# Designing a nanobody against a Flavobacterium protein

The target is the integrase SAM-like N-terminal domain-containing protein from Flavobacterium.

Target sequence, possibly one domain of the protein: MENARTQGIQRNKLLRYRAVLETYLFYKTDDIPFTVVWRKYVYPKHFISKGTLYNIINTPINKQLKEIDNQISLFD

Starting nanobody and first template, numbered sequentially along the chain: QVQLQESGGGLVQPGGSLRLSCAASGTDVDDSVLGWYRQAPGKERELVASIGFSGSTRYAESVEGRFTISRDNVKNTLYLQMNSLKPEDTAMYYCRDRDNGSWGQGTQVTVSS

The predicted pose of the binder on its target:
């Protein structure tokens, strides 16, 4: 019960992070600094800190989501 | 590691259509934010269309309403459907992972008047 609840909380967090990452990658170019992308495009849409965005772009979100989904499937 | 191979370019009359393909290996097309770029002679490369993890799309103003980006997760392939082609669309077209992929050879699209 606690493990299933914890996995659900982590999964929802990763889905939110994935949406943020999508926004970042849509606007990120070699010519635009990270801070500008965050200020102009990420913060107004997702309301996350610059530090959280930095952590998001360094997280293997899709890999972690697949690992959680595989674990949930084993316990259905 | 990630490799993307473009195909489907050619010569077409104004108002015509082409469908470009981008076969992927080393990544799944639905695990990447992918884009189509183009470069005309003497110009810089420009982003034409992109597709996100969710399937959300964005287009350059010059192609919106005429081009459609899509993907097929089974074939692991990205597509660009180009309709109502204009001479200004003449360029080498490339697909690329938005998170810094290498540039391939591209596929030439020529719209002759």
């Amino acid at each position: 019960m606690e493990n299933a609840r914890t996995q659900g909380i982590q999964r929802n967090k990763l889905l939110r992070y994935r949406a943020v990452l999508e926004t970042y990658l849509f606007y990120k170019t070699d010519d635009i600094p990270f801070t500008v992308v965050w200020r102009k495009y990420v913060y107004p849409k997702h309301f996350i800190s610059k530090g959280t965005l930095y952590n998001i772009i360094n997280t293997p979100i899709n890999k972690q989501l697949k690992e959680i989904d595989n674990q949930i499937s084993l316990f259905d | 590691q990630v490799q993307l191979q473009e195909s489907g370019g050619g010569l077409v009359q104004p108002g015509g259509s082409l469908r470009l393909s981008c076969a992927a290996s080393g990544t799944d097309v639905d695990d990447s934010v992918l884009g189509w770029y183009r470069q005309a002679p003497g110009k810089e490369r420009e982003l034409v269309a992109s597709i996100g993890f969710s399937g959300s799309t964005r287009y350059a103003e010059s192609v919106e309403g005429r081009f459609t980006i899509s993907r097929d997760n089974v074939k692991n392939t990205l597509y660009l459907q180009m309709n109502s082609l204009k001479p200004e669309d003449t360029a080498m077209y490339y697909c690329r992972d938005r998170d810094n992929g290498s540039w391939g050879q591209g596929t030439q699209v020529t719209v002759s008047s």

All structures here, and all gains, losses and ties in binding, are computed rather than measured.

1. Does Asp99Trp, which replaces a CDR3 residue resting against the target's Leu25, affect how the nanobody binds? It seems to: predicted binding weakens greatly. The variant has no reliable placement on the target, perhaps because tryptophan is too bulky for this spot.

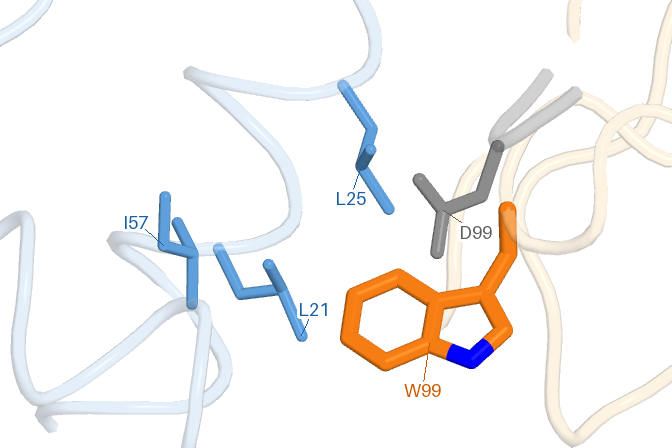
Asp99Trp laid onto the template's pose, with the old side chain gray, the new one orange, and target Leu21, Leu25 and Ile57 blue. In every panel, a dashed line is a polar contact in that particular model; the discussion ignores those that don't recur across predictions.

2. Is binding impaired by Ser32Ala, at a CDR1 position with no steady target contact? Not at all; it is predicted to improve, and this variant becomes the template. Ala32 makes no steady contact either, and the binder's Phe53 loses its packing against target Leu25, so the contacts do not explain the gain.

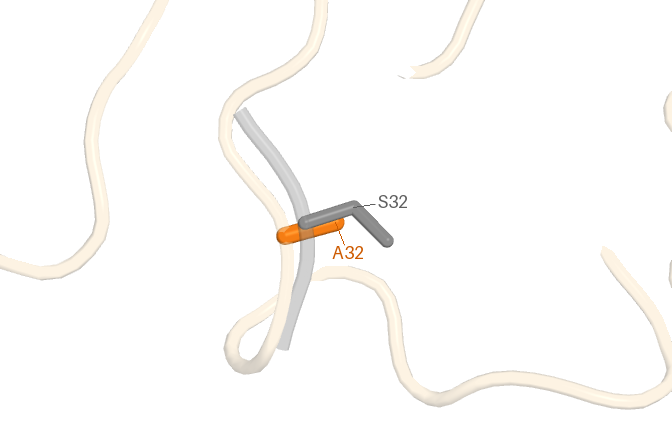
Ser32Ala, with no target residue near enough to draw.

3. The binder's Val33 lies against target Leu25 and Phe26, and its Asp99 against Leu25. Would a variant with Val33Tyr and Asp99Val bind more weakly than the template, or more strongly? More weakly, the prediction says. Tyr33 packs against target Glu22 and Leu25 and hydrogen-bonds to the Phe26 backbone, while Val99 only grazes Leu21 and Leu25. The binder's Ser56 and Arg58 gain hydrogen bonds, but its Ser50 leaves target Phe26, and its Asp31 loses packing with target Asn62 and a salt bridge to Lys66. These losses may outweigh the gains.

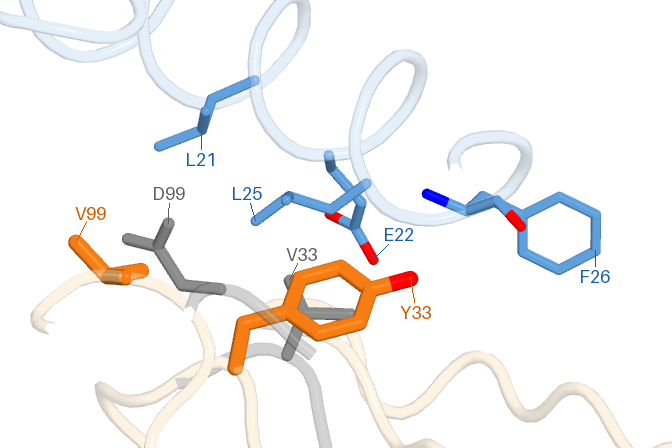
Val33Tyr and Asp99Val beside target Leu21, Glu22, Leu25 and Phe26.

4. In CDR2, Ser56 and Arg58 both touch target Phe26, and Arg58 also packs against and hydrogen-bonds to target Tyr27. Is a variant combining Ser56Ile and Arg58Lys with Val33Tyr and Asp99Val an improvement over the template? Yes, a predicted improvement, and all four mutations are carried forward. Ile56 lies against target Glu22 and Phe26, while Lys58 packs against Phe26 and bonds to its backbone. Tyr33 repeats its contacts from variant 3 and Val99 meets target Leu21, although both salt bridges to target Lys66 are lost. Only the CDR2 pair separates this from variant 3, so more nonpolar cover around Phe26 may be what tips the balance.

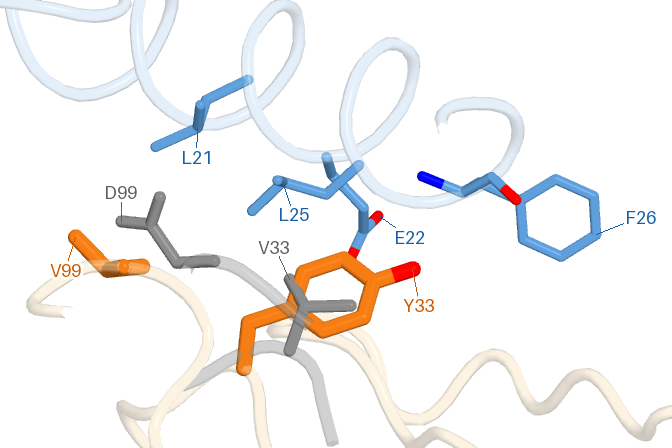
Val33Tyr and Asp99Val in this variant, with target Leu21, Glu22, Leu25 and Phe26.

5. The binder's Tyr33 now touches target Glu22 and Leu25 and bonds to the Phe26 backbone. Does Tyr33His make a better binder? No, a far worse one by prediction. His33 keeps only the Leu25 contact, and the binder's Ile56 parts from Glu22. The shorter side chain probably cannot reach as far as tyrosine's ring and hydroxyl.

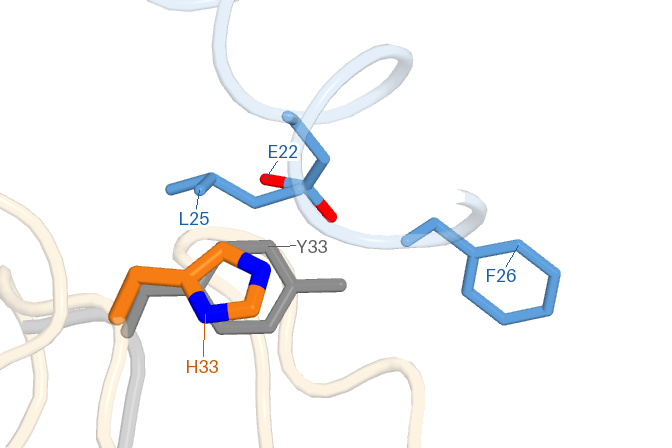
Tyr33His beside target Glu22, Leu25 and Phe26.

6. Does Thr57Val, at a CDR2 residue that just brushes target Phe26, affect binding? It doesn't appear to: predicted binding is about the same, and the template keeps threonine. The similarly shaped valine brushes Phe26 too, suggesting that the threonine hydroxyl contributes little.

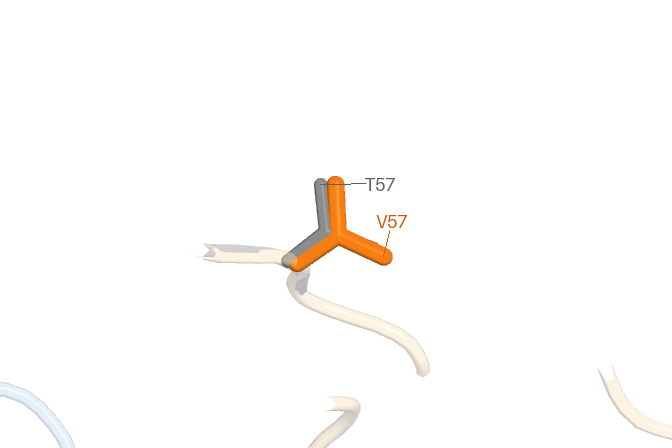
Thr57Val, with no target residue close enough to show.

7. Phe53 in CDR2 nestles against target Arg18, Leu21 and Glu22, and its backbone bonds to Glu22. Is binding impaired by Phe53Ile together with Thr57Val, at the fringe of target Phe26? Yes, severely in the prediction, and no dependable pose emerges. Since Thr57Val alone is neutral, Phe53Ile is the likely cause: a branched side chain may be a poor substitute for a flat ring.

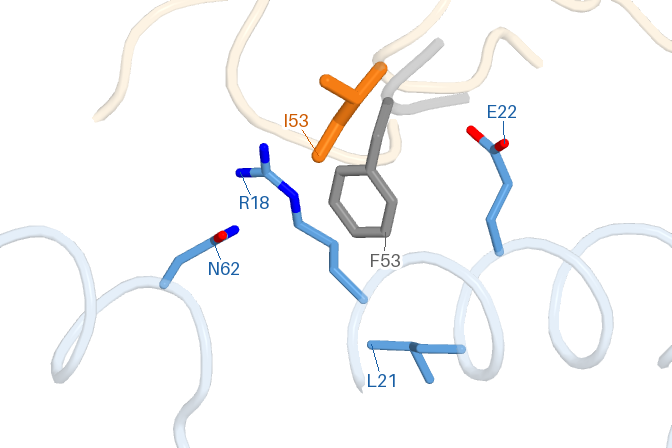
Phe53Ile laid onto the template's pose, near target Arg18, Leu21, Glu22 and Asn62.

8. The binder's Gly52, in CDR2, grazes target Glu22, and its Val99 rests on target Leu21. Would Gly52Ile with Val99Ile weaken binding or strengthen it? Weaker binding is expected. Ile52 packs against Glu22 and Ile99 against Leu21 and Leu25, but the pose shifts. Salt bridges to target Lys66 return, while the binder's Phe53 loses its packing with Leu21 and Glu22 and its Ser54 loses a backbone bond to Glu22. The added bulk may displace CDR2, though neither mutation is tested alone.

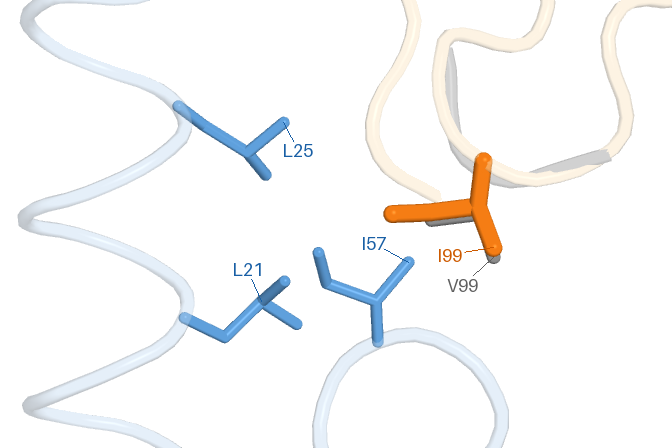
Val99Ile, with the old binder laid onto the new pose, near target Leu21, Leu25 and Ile57.

9. Neither Asp30 in CDR1 nor Asn100 in CDR3 steadily touches the target in the template. Is the variant with Asp30Lys and Asn100Ser an improvement? Yes, it is predicted to bind better, and it becomes the template. The new residues make no steady contact either, so the contacts offer no explanation, and the credit belongs to the pair.

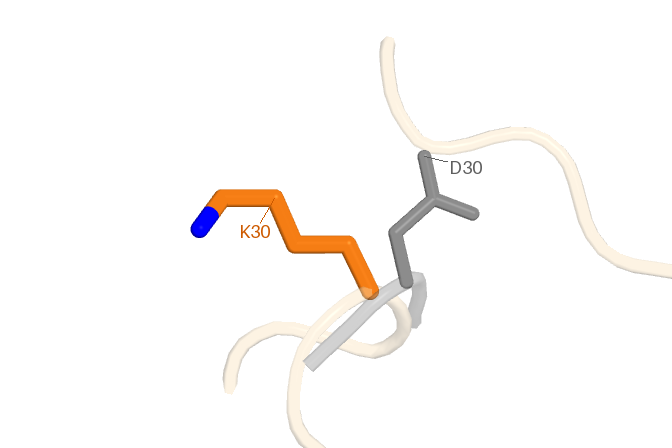
Asp30Lys, with no target residue within drawing range.

10. Does Asp28Glu, at a CDR1 position now without a steady target contact, make a better binder? No, it is predicted to be much the same, and Asp28 stays. The longer glutamate just reaches target Lys66, apparently too lightly to matter.

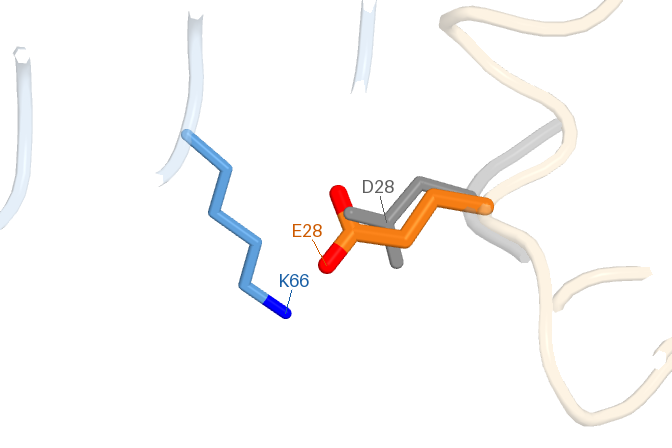
Asp28Glu beside target Lys66.

11. Does Phe53Trp, which enlarges the ring lying against target Arg18, Leu21 and Glu22, affect binding? It seems to: modelled binding weakens. Trp53 keeps all three partners and the backbone bond to Glu22, so the contacts do not account for the drop. The larger ring may simply fit less comfortably.

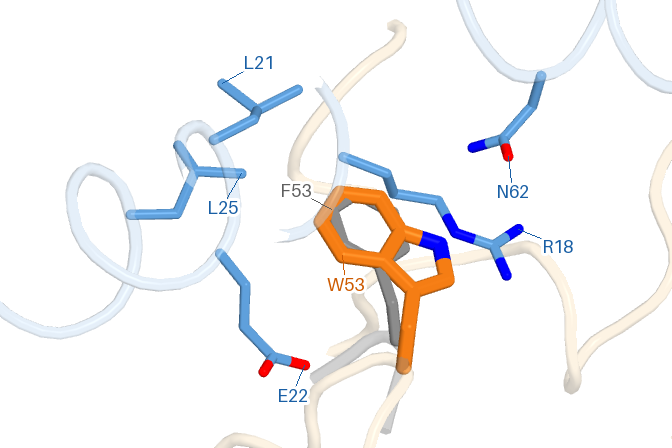
Phe53Trp among target Arg18, Leu21, Glu22, Leu25 and Asn62.

12. Is binding impaired by Phe53Glu, at the same position facing target Arg18, Leu21 and Glu22? Yes, a large loss is predicted, and the variant finds no convincing pose. Glutamate could in principle pair with Arg18, but it gives up the ring's nonpolar surface and may be repelled by Glu22.

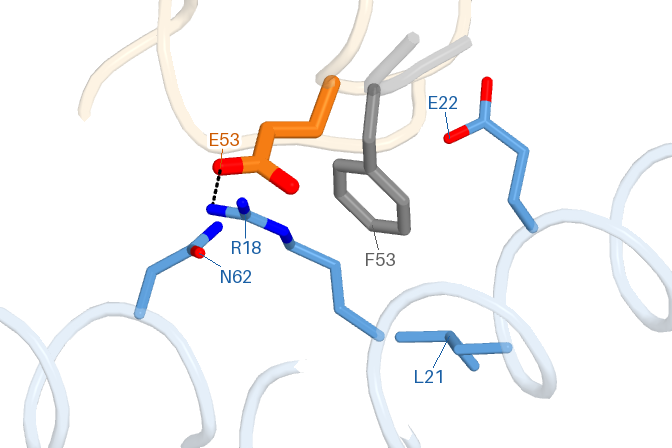
Phe53Glu with target Arg18, Leu21, Glu22 and Asn62.

13. Ser54 in CDR2 hydrogen-bonds to target Glu22 through both backbone and side chain. Would the Ser54Asn variant bind more weakly than the template, or more strongly? Much more weakly, by prediction. Asn54 makes neither bond and scarcely meets Glu22, and the binder's Ile56 loses its contact there too. Serine's short reach probably lets both donors engage the carboxylate at once.

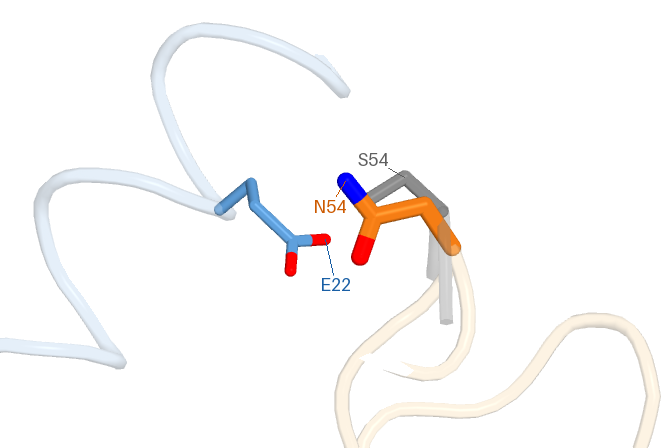
Ser54Asn beside target Glu22.

14. Is the Tyr33Lys variant, which replaces the side chain touching target Glu22, Leu25 and the Phe26 backbone, an improvement? No, it is a large predicted step backward, with no trustworthy pose. Although lysine complements Glu22 in charge, its flexible chain probably cannot reproduce the ring's packing.

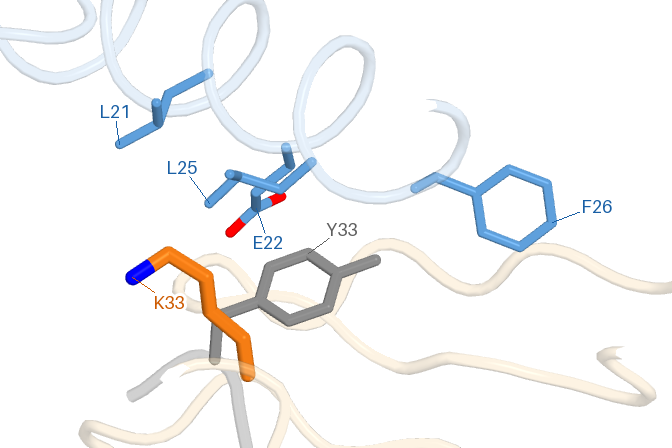
Tyr33Lys with target Leu21, Glu22, Leu25 and Phe26.

15. In CDR2, Gly52 grazes target Glu22, Phe53 and Ser54 hold it closely, and Gly55 has no steady contact. Do Gly52Leu, Phe53Leu, Ser54Thr and Gly55Pro together make a better binder? No, a far worse one is predicted. Leu52 packs against target Glu22 and Phe26, but Leu53 and Thr54 make only glancing contacts, and the binder's Ile56 leaves Glu22. New contacts from the binder's Asp31 and Tyr33 apparently cannot replace the loop's lost packing and hydrogen bonds. No single mutation can be blamed.

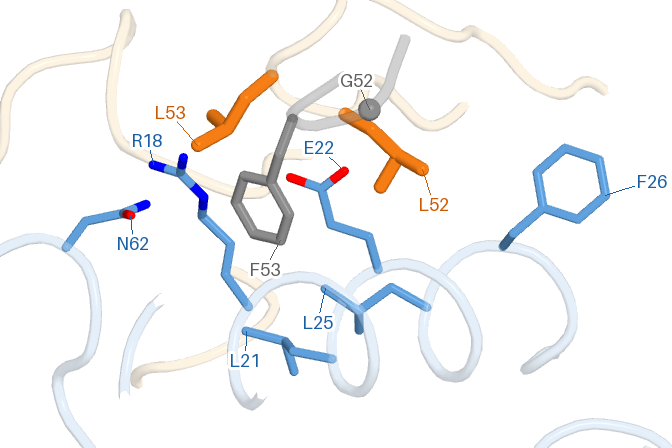
Phe53Leu and Gly52Leu among target Arg18, Leu21, Glu22, Leu25, Phe26 and Asn62.

16. Does Ile56Ser, which restores the starting residue where isoleucine covers target Glu22 and Phe26, affect binding? It seems to: computed binding weakens. Ser56 trades that packing for a hydrogen bond to Glu22. Nonpolar contact appears to be worth more here, which supports a role for Ile56 in the gain of variant 4.

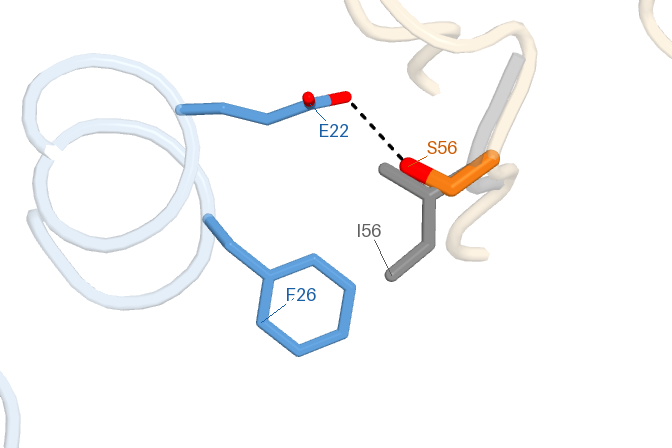
Ile56Ser beside target Glu22 and Phe26.

17. The binder's Asp31 forms a salt bridge with target Arg18 and a backbone bond to Asn62. Its Arg98, in CDR3, lies against target Leu25 and bonds to the backbone of Leu25 and Lys28, while its Tyr33 and Phe53 cover the target helix from Arg18 to Phe26. Is binding impaired by combining Asp31Asn, Tyr33Thr, Phe53Trp and Arg98Trp? Yes, heavily in the prediction, and no reliable pose remains. Phe53Trp is unfavorable alone, and changing three more contact residues probably compounds the loss.

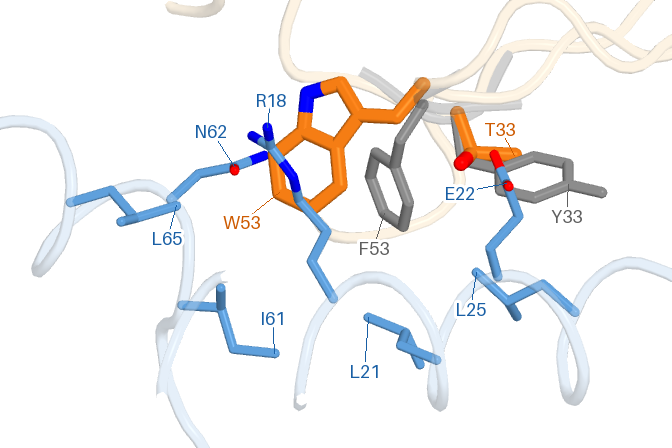
Phe53Trp and Tyr33Thr laid onto the template's pose, near target residues including Arg18, Leu21, Glu22, Leu25 and Asn62.

18. The binder's Tyr33 spans target Glu22, Leu25 and Phe26, whereas its Gly55 has no steady partner. Would Tyr33Ile with Gly55Asp bind more weakly or more strongly? Far more weakly, the model suggests, and the variant cannot be placed with confidence. Losing tyrosine is a plausible cause, given variants 5 and 14, but aspartate might also disturb the CDR2 turn.

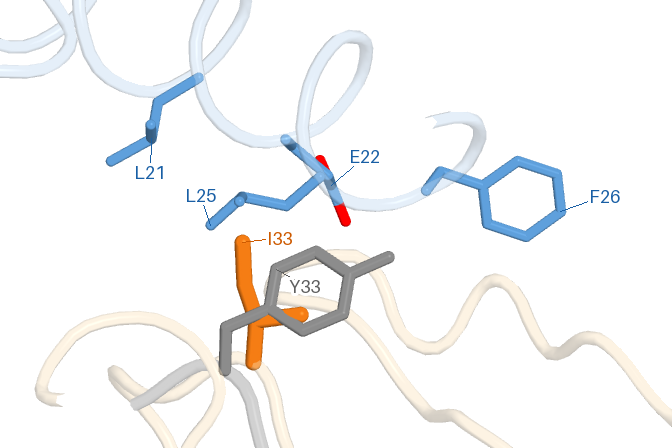
Tyr33Ile with target Leu21, Glu22, Leu25 and Phe26.

19. The binder's Ile56 and Lys58 both contact target Phe26, its Val99 now only skims target Leu21 and Leu25, and its Ser100 has no steady contact. Is a variant with Ile56Ser, Lys58Arg, Val99Thr and Ser100Asn an improvement? No, predicted binding takes a large step backward. Ser56 again swaps packing for a bond to target Glu22, Arg58 keeps lysine's contacts, Thr99 brushes target Leu21 and Asn62, and Asn100 has no steady partner. Losing Ile56 likely explains part of the drop, but the rest cannot be assigned.

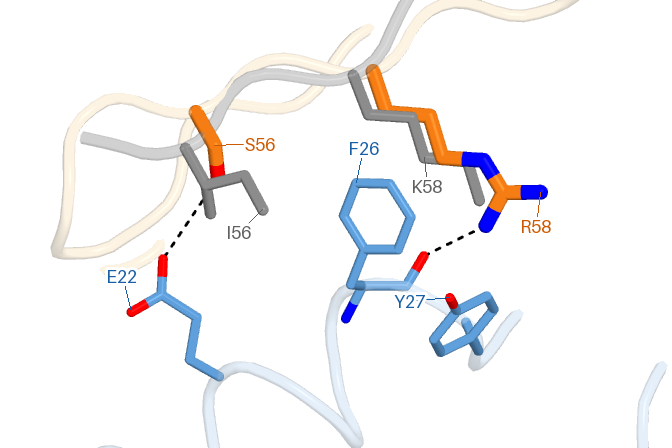
Lys58Arg and Ile56Ser beside target Glu22, Phe26 and Tyr27.

The best design is variant 9, which carries Asp30Lys, Ser32Ala, Val33Tyr, Ser56Ile, Arg58Lys, Asp99Val and Asn100Ser. It is predicted to bind far better than the starting nanobody, and its interface is modelled with confidence.

Final sequence: QVQLQESGGGLVQPGGSLRLSCAASGTDVKDAYLGWYRQAPGKERELVASIGFSGITKYAESVEGRFTISRDNVKNTLYLQMNSLKPEDTAMYYCRDRVSGSWGQGTQVTVSS

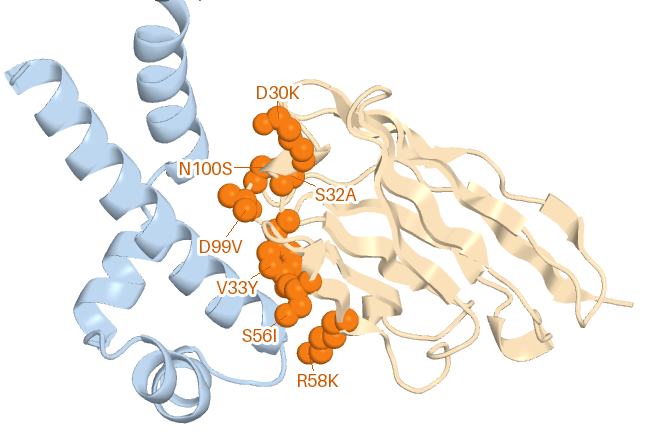
The whole final complex, with the target pale blue, the binder pale orange, and side chains that differ from the start as orange spheres.

The predictions favor a binder that covers the target's helical face at Arg18, Leu21, Glu22, Leu25 and Phe26. Two binder rings are central: Tyr33, which combines packing with a hydrogen bond to the target backbone, and Phe53, which fares better than even tryptophan. Beside them, the favored residues are a small serine at 54, bonding twice to target Glu22, and a nonpolar isoleucine at 56, spanning target Glu22 and Phe26.

Polar contacts complete the modelled interface, although none is tested alone. The binder's Asp31 engages target Arg18 and Asn62, while its long, basic Lys58 and Arg98 reach the target backbone at Leu25, Phe26 and Lys28.

The predictions disfavor replacing either ring, even with a charge that seems to complement a neighbor. They also disfavor asparagine at binder position 54, serine at 56, tryptophan at 99, and the combinations that enlarge Gly52. Salt bridges to target Lys66 appear dispensable, and not worth trading for CDR2's hold on target Glu22.